Sequence changes in a minibinder against human Norrin

Target, human Norrin: KTDSSFIMDSDPRRCMRHHYVDSISHPLYKCSSKMVLLARCEGHCSQASRSEPLVSFSTVLKQPFRSSCHCCRPQTSKLKALRLRCSGGMRLTATYRYILSCHCEECNS

Starting binder: QYRVEGNVIYFVPDSAITRNENGEYVIPKEVREYYVRPNPRGRILSPEELAAARAAMAASGEDEDIFELTEEQ

In silico complex, binder last:
């Protein structure tokens, strides 16, 4: 089989960053509601092209072969703040993570 | 190595954010008003929808209220 990693870089289902819009408002205080552009990681992760199972030394019957389950997760992000104006002149800041890049990693790492 | 849950937003009083000597906005480790909101899921935007959303936000000036933070160690 050809090295799929070189071919799959164009796979639209691969793990990558996607954008969505969300509305941010405080659940209790009467604050302006703000629409914010956010990012999240979604997509398919596959095993590395050279898969050699290093056998686990757990019980043979349960077969906890070292199976690499890979999950699409943020790799880098930055912390952002959004100012909200609330009733009574109160000012609050909503802080959240904005994802910059995504990657595949083992799900239990 | 940071896992980001896009559904978690923390509300802090404006006074909790300061500026350091480099002009960066800084939030202290002890942010008292922690809030975990329900997980709203926005639909993933197509490239055309993303471009339209960026243009709309720039035109409305809503991005003027957004700035970057540096976490204190």
């Amino acid at each position: 089989k050809t090295d799929s990693s070189f071919i799959m870089d164009s796979d639209p289902r691969r793990c990558m960053r996607h954008h969505y819009v969300d509305s941010i408002s405080h659940p209790l205080y009467k604050c302006s509601s703000k629409m914010v552009l956010l990012a999240r990681c979604e997509g398919h992760c596959s095993q590395a092209s050279r898969s050699e199972p290093l056998v686990s030394f757990s019980t043979v019957l349960k077969q906890p072969f070292r199976s690499s389950c890979h999950c699409c997760r943020p790799q880098t992000s930055k912390l952002k703040a959004l100012r909200l104006r609330c009733s009574g002149g109160m000012r609050l800041t909503a802080t959240y993570r904005y994802i910059l890049s995504c990657h595949c990693e083992e799900c239990n790492s | 190595q940071y896992r980001v849950e896009g559904n978690v937003i923390y509300f802090v009083p404006d006074s909790a954010i300061t500026r350091n000597e480099n002009g960066e906005y800084v939030i202290p480790k002890e942010v008292r008003e922690y809030y975990v909101r329900p997980n709203p899921r926005g639909r993933i935007l197509s490239p055309e929808e993303l471009a339209a959303a960026r243009a709309a936000m720039a035109a409305s000036g809503e991005d003027e209220d957004i700035f970057e933070l540096t976490e204190e160690q």

All structures and binding outcomes here were predicted by computation, and none came from an experiment.

1. With V to Y at position 12, I to K at 44, I to M at 66 and E to D at 71, the binder was predicted to bind about as well as the start, which remained the running best. Binder loop residue I44 had rested against Norrin's H18 and R40, whereas K44 lay against its H18 and Y20 and formed a salt bridge with its E42. That new charge pair brought no evident net gain in this combination.

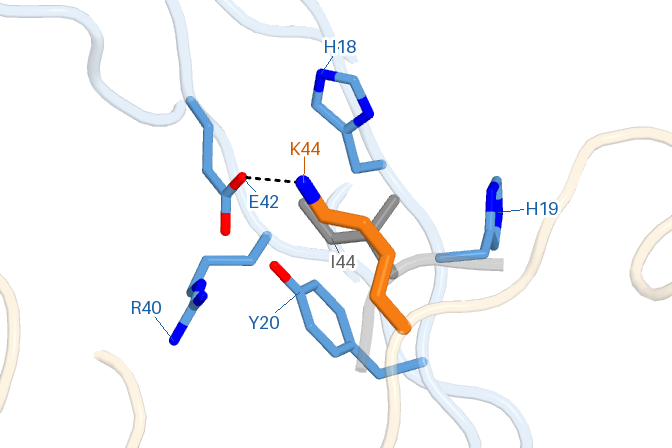
I to K at position 44 near Norrin's H18, Y20, R40 and E42, with the old side chain gray, the new one orange and target residues blue. Each close-up shows one of several predicted models, with close polar atoms joined by dashes; some don't hold up in repeat predictions, and the text doesn't count them.

2. Changing Y to A at position 10, M to N at 57, E to Q at 68 and L to F at 69 was inconsequential for predicted binding, so nothing was kept. Neutral Q68 gave up a salt bridge to Norrin's K78, and F69 lost the backbone hydrogen bond to its L79. Gains elsewhere, including a salt bridge from binder D63 to target K34, may have compensated.

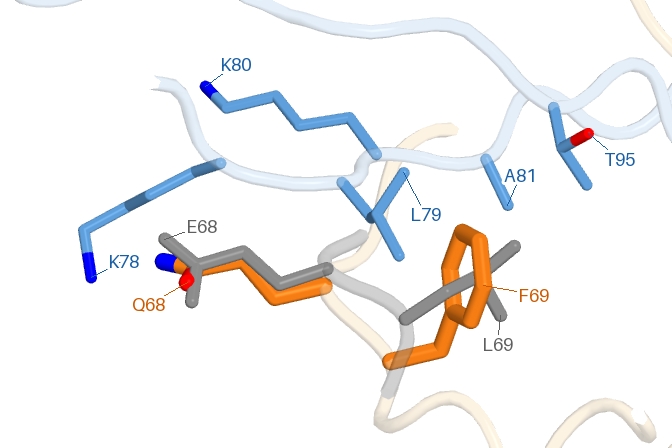
L to F at position 69 and E to Q at 68, beside Norrin's K78 to A81 and T95.

3. Substituting V to I at position 36, R to S at 41, E to D at 68 and L to V at 69 enhanced predicted affinity, making this the running best. Binder D68 paired with both K78 and K80 of Norrin, where glutamate had reached only K78. The smaller V69 kept its backbone bond to target L79 and left target T95, which binder I27 now touched. Neither I36 nor S41 made steady contact, so positions 68 and 69 offered the likelier explanation, although neither was tested alone.

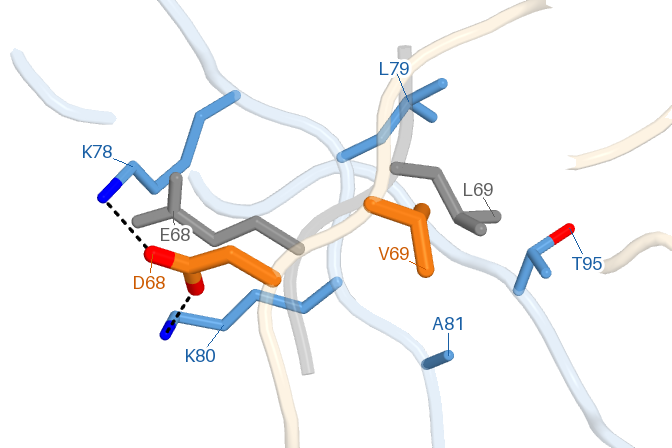
L to V at position 69 and E to D at 68, beside Norrin's K78 to A81 and T95.

4. For the variant with P to D at position 40, F to A at 67, D to L at 68 and V to M at 69, computed affinity decreased sharply, and it was dropped. Binder A67 lost phenylalanine's packing against Norrin's A81 and R83, plus the backbone bond to A81. Uncharged L68 could not pair with the target lysines, and D40 lost proline's packing against target Y20 and R40. Weakening both a paired strand and a loop probably explained the size of the loss.

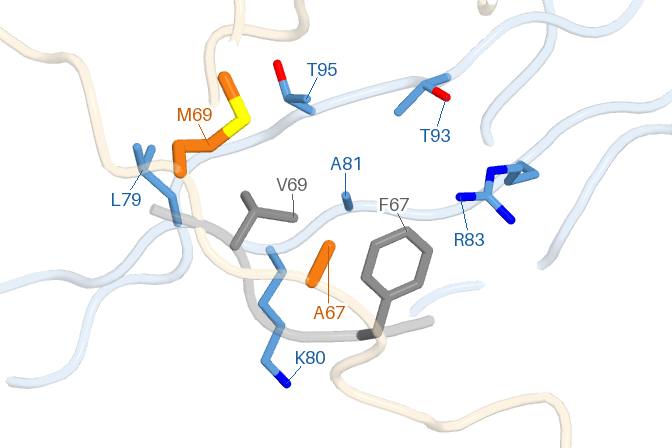
V to M at position 69 and F to A at 67, near Norrin's L79, A81, R83 and T95.

5. With Y to P at positions 25 and 35, S to R at 41 and R to A at 54, modeled binding came out weaker than for the running best, which stayed. Binder A54 lost arginine's hydrogen bond to Norrin's H19 and its contact with target L37, while P35 no longer reached target P27. Both prolines also fell in strands, where their missing backbone NH may have disturbed the binder's fold.

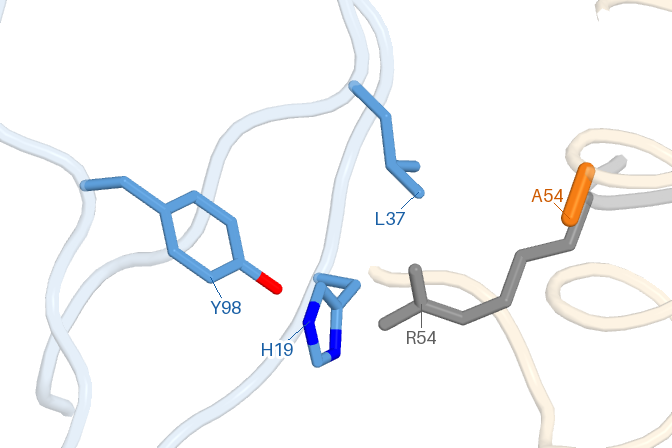
R to A at position 54, near Norrin's H19, L37 and Y98.

6. The modeled complex suggested that R to H at position 3, I to A at 27, Y to R at 35 and S to R at 41 left binding about unchanged, and they were not kept. Binder R3 had sat close to Norrin's R73, so replacing it may have eased repulsion. Any such relief was perhaps offset by the packing that positions 27 and 35 lost against target T95 and P27, respectively.

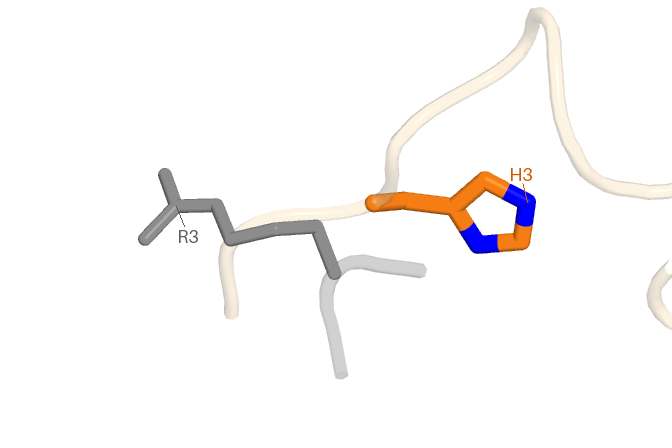
R to H at position 3, with the old binder laid onto the new pose and no Norrin residue close enough to draw.

7. With G to P at position 6, Y to D at 10, V to L at 12 and P to L at 38, the binder was predicted to bind better and became the running best. Its strand residues D10 and L12 kept their backbone pairing with Norrin's T95 and T93, while P6 made no steady contact and L38 only grazed the target. Elsewhere, binder F11 regained target I24 and binder I36 reached target P27. The changed residues' own contacts did not explain the gain, though removing a strand proline may have helped the sheet settle.

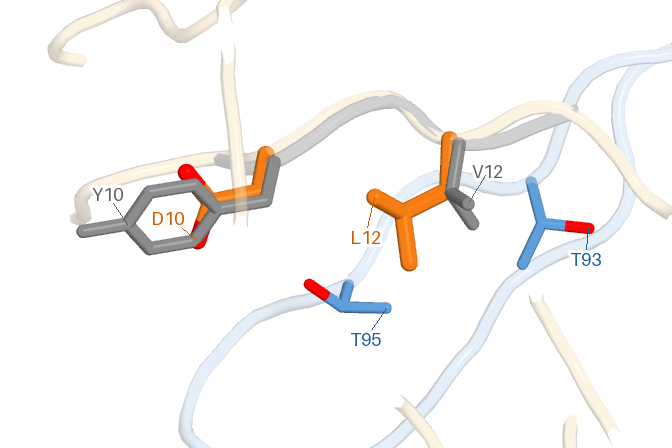
Y to D at position 10 and V to L at 12, beside Norrin's T93 and T95.

8. Changing N to Q at position 7, K to A at 29, R to K at 43 and M to F at 57 made little difference to computed binding, and the running best stood. On the binder's helix, F57 covered Norrin's V21, M35, V36 and L37, a hydrophobic patch that methionine had only brushed. An aromatic ring suits such a surface, yet the added contact brought no overall improvement.

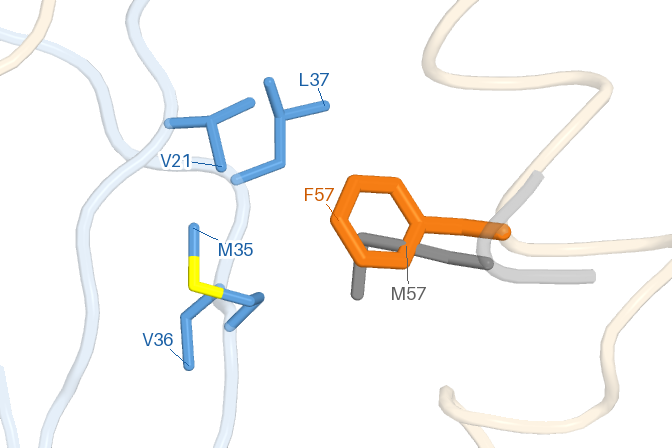
M to F at position 57, near Norrin's V21, M35, V36 and L37.

9. Substituting I to A at position 17, P to V at 40, G to V at 42 and E to L at 62 greatly reduced predicted affinity, and the variant was discarded. It could not be placed reliably on Norrin, so its contacts were unknown. Previously, binder I17 had touched target T93, P40 had rested on target Y20 and R40, and the G42 backbone had bonded to that arginine. Replacing both proline and glycine may have reshaped their loop.

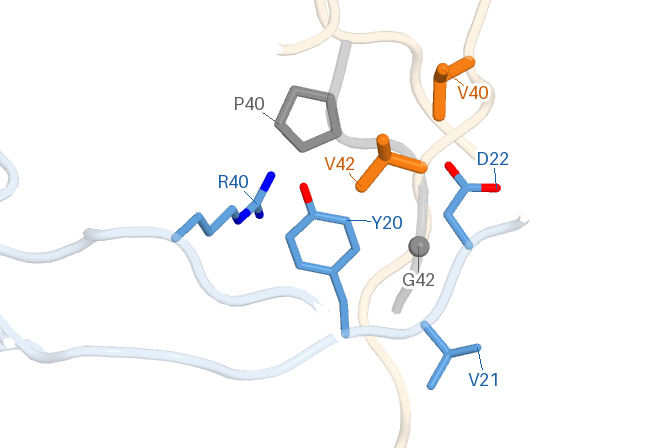
G to V at position 42 and P to V at 40, with Norrin's Y20, V21, D22 and R40.

10. The variant with Y to V at position 2, E to W at 5, P to Y at 13 and V to Y at 69 fell steeply in expected affinity and was rejected. The new aromatics all found contacts, with Y69 extending to Norrin's A81 and T95. However, binder I27 lost target T95, and binder F11 lost target I24 and S25. The extra bulk may have displaced more useful packing.

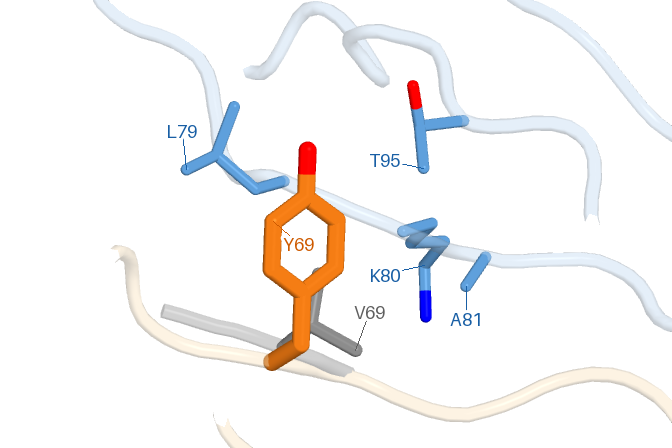
V to Y at position 69, beside Norrin's L79, K80, A81 and T95.

11. With D to Y at position 10, I to D at 36, S to R at 41 and V to L at 69, predicted binding came out weaker, leaving the running best in place. Binder D36 still met Norrin's P27, but now set a charge against a nonpolar ring, plausibly a poor match. Y10 and L69 both added target contacts, so the contacts alone did not account for the decline.

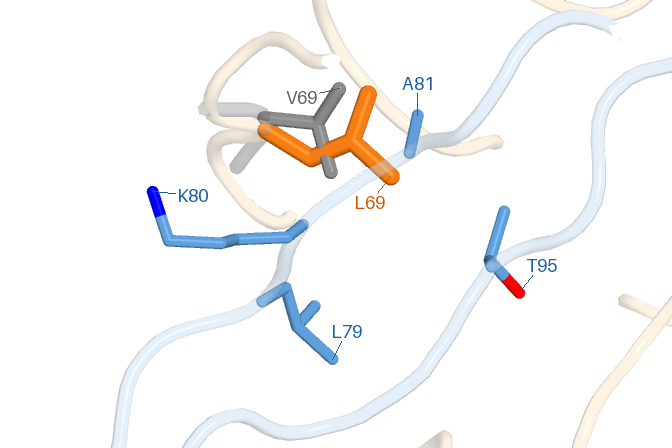
V to L at position 69, beside Norrin's L79, K80, A81 and T95.

12. The model suggested that L to A at position 12, M to F at 57, E to D at 64 and V to L at 69 loosened binding, so none was carried forward. Binder A12 kept its backbone bond to Norrin's T93 and L69 again reached its T95, while binder D65 lost its salt bridge to target R85. Since F57 had been tolerated in variant 8, suspicion fell more on L69 or the shortened side chain at 12.

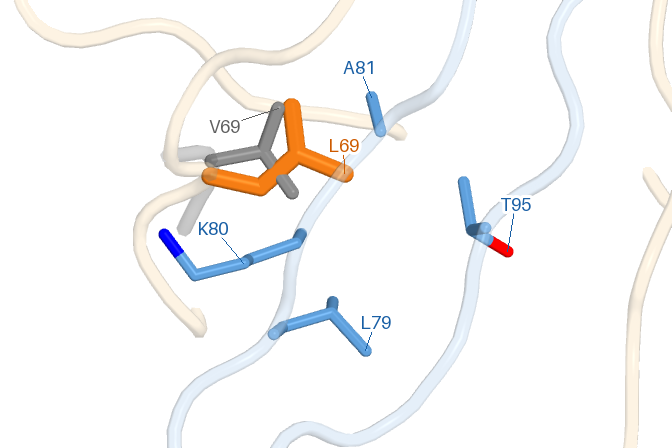
V to L at position 69, with Norrin's L79 to A81 and T95.

13. With V to M at position 4, V to T at 8, D to L at 10 and P to M at 13, the binder was expected to bind about equally well, and the running best was retained. Binder V4 had touched Norrin's R40 and E42, whereas M4 met its T95 and R97. L10 preserved the backbone pairing with target T95, suggesting that a negative charge at binder position 10 was dispensable.

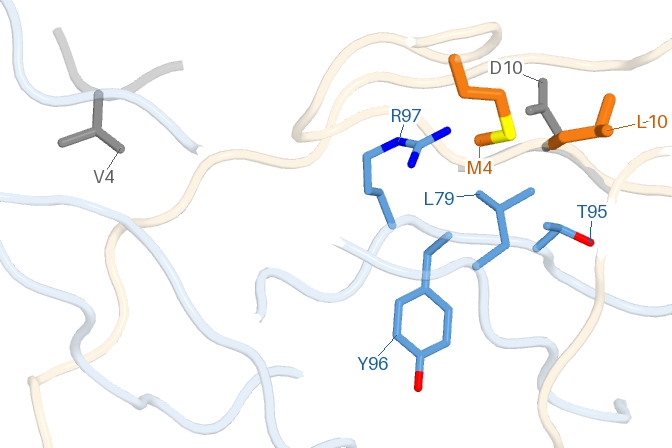
V to M at position 4 and D to L at 10 near Norrin's L79 and T95 to R97, with the old binder laid onto the new pose.

14. Changing D to Y at position 10, L to V at 12 and I to V at both 27 and 36 was probably harmful to predicted binding, and the set was not adopted. The shorter V27 held Norrin's T95 but lost its L79, and binder P40 and D65 lost target Y20 and R85, respectively. Those losses may have outweighed what Y10 and V12 regained at target T95 and T93.

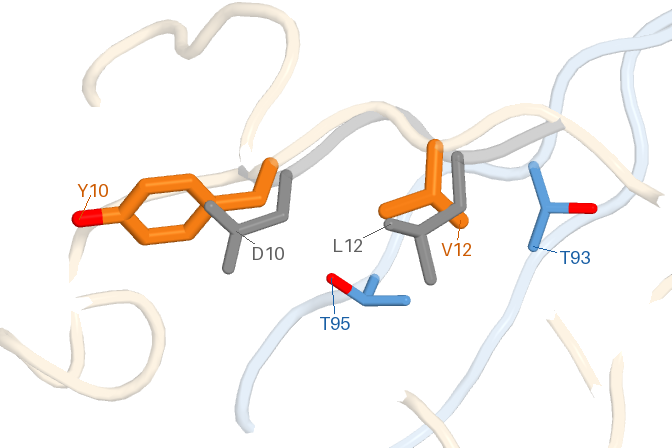
D to Y at position 10 and L to V at 12, beside Norrin's T93 and T95.

15. Substituting N to Q at position 7, S to G at 15, N to P at 39 and G to E at 42 slightly enhanced predicted affinity, and these changes were kept. The longer Q7 exchanged a hydrogen bond to Norrin's Y20 for one to its R97 backbone and touched its L38. Binder E42 lost the backbone bond to target R40, but binder S41 took it over, perhaps helped by P39 stiffening the loop. Q7 had also appeared in the neutral variant 8, so it could not be credited alone.

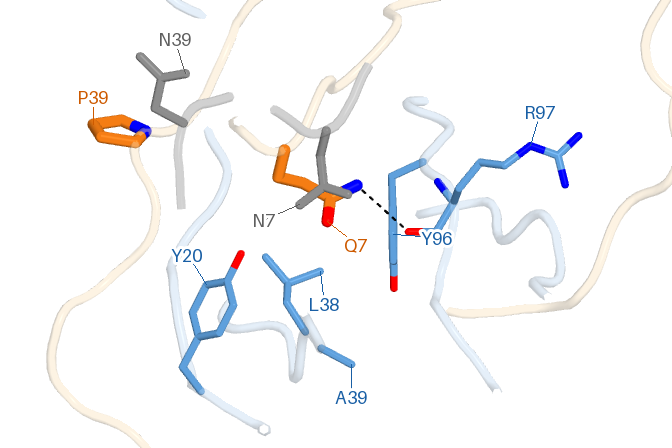
N to Q at position 7 and N to P at 39, near Norrin's Y20, L38 and R97.

The best design combined variants 3, 7 and 15 and was predicted to bind far better than the start: QYRVEPQVIDFLPDGAITRNENGEYVIPKEVREYYIRLPPSERILSPEELAAARAAMAASGEDEDIFDVTEEQ

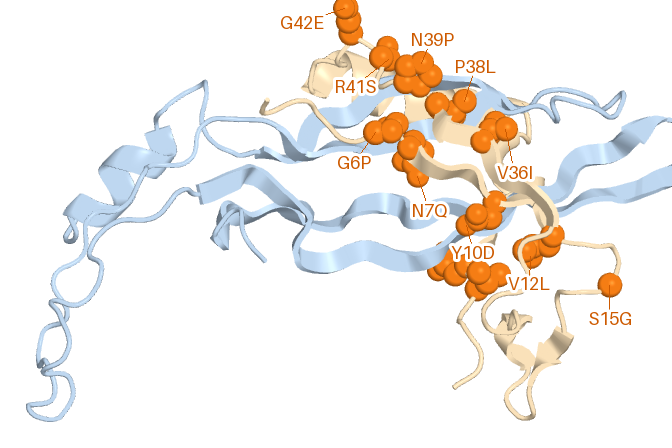
The whole final complex, with Norrin pale blue, the binder pale orange and side chains that differ from the start as orange spheres.

Because changes came in groups, preferences at single positions remain inferences. The predictions favored two binder segments pairing backbone to backbone with Norrin: positions 10 and 12 with its T95 and T93, and positions 65, 67 and 69 with its R83, A81 and L79. Around these, they favored hydrophobic side chains at binder positions 9, 11, 12, 27 and 36, phenylalanine at 67 and a compact valine at 69. Aspartates at 65 and 68 matched Norrin's K34, R85, K78 and K80. Binder P40, I44, L45, L50 and R54 covered the target surface around H18 to Y20, L37 and R40.

The predictions disfavored variants that replaced binder P40, stripped the ring and charge from 67 and 68, put prolines into strands at 25 and 35, or placed a charge at 36. Once valine occupied position 69, every variant that enlarged it was predicted to bind worse, even when the bigger side chain touched more of Norrin.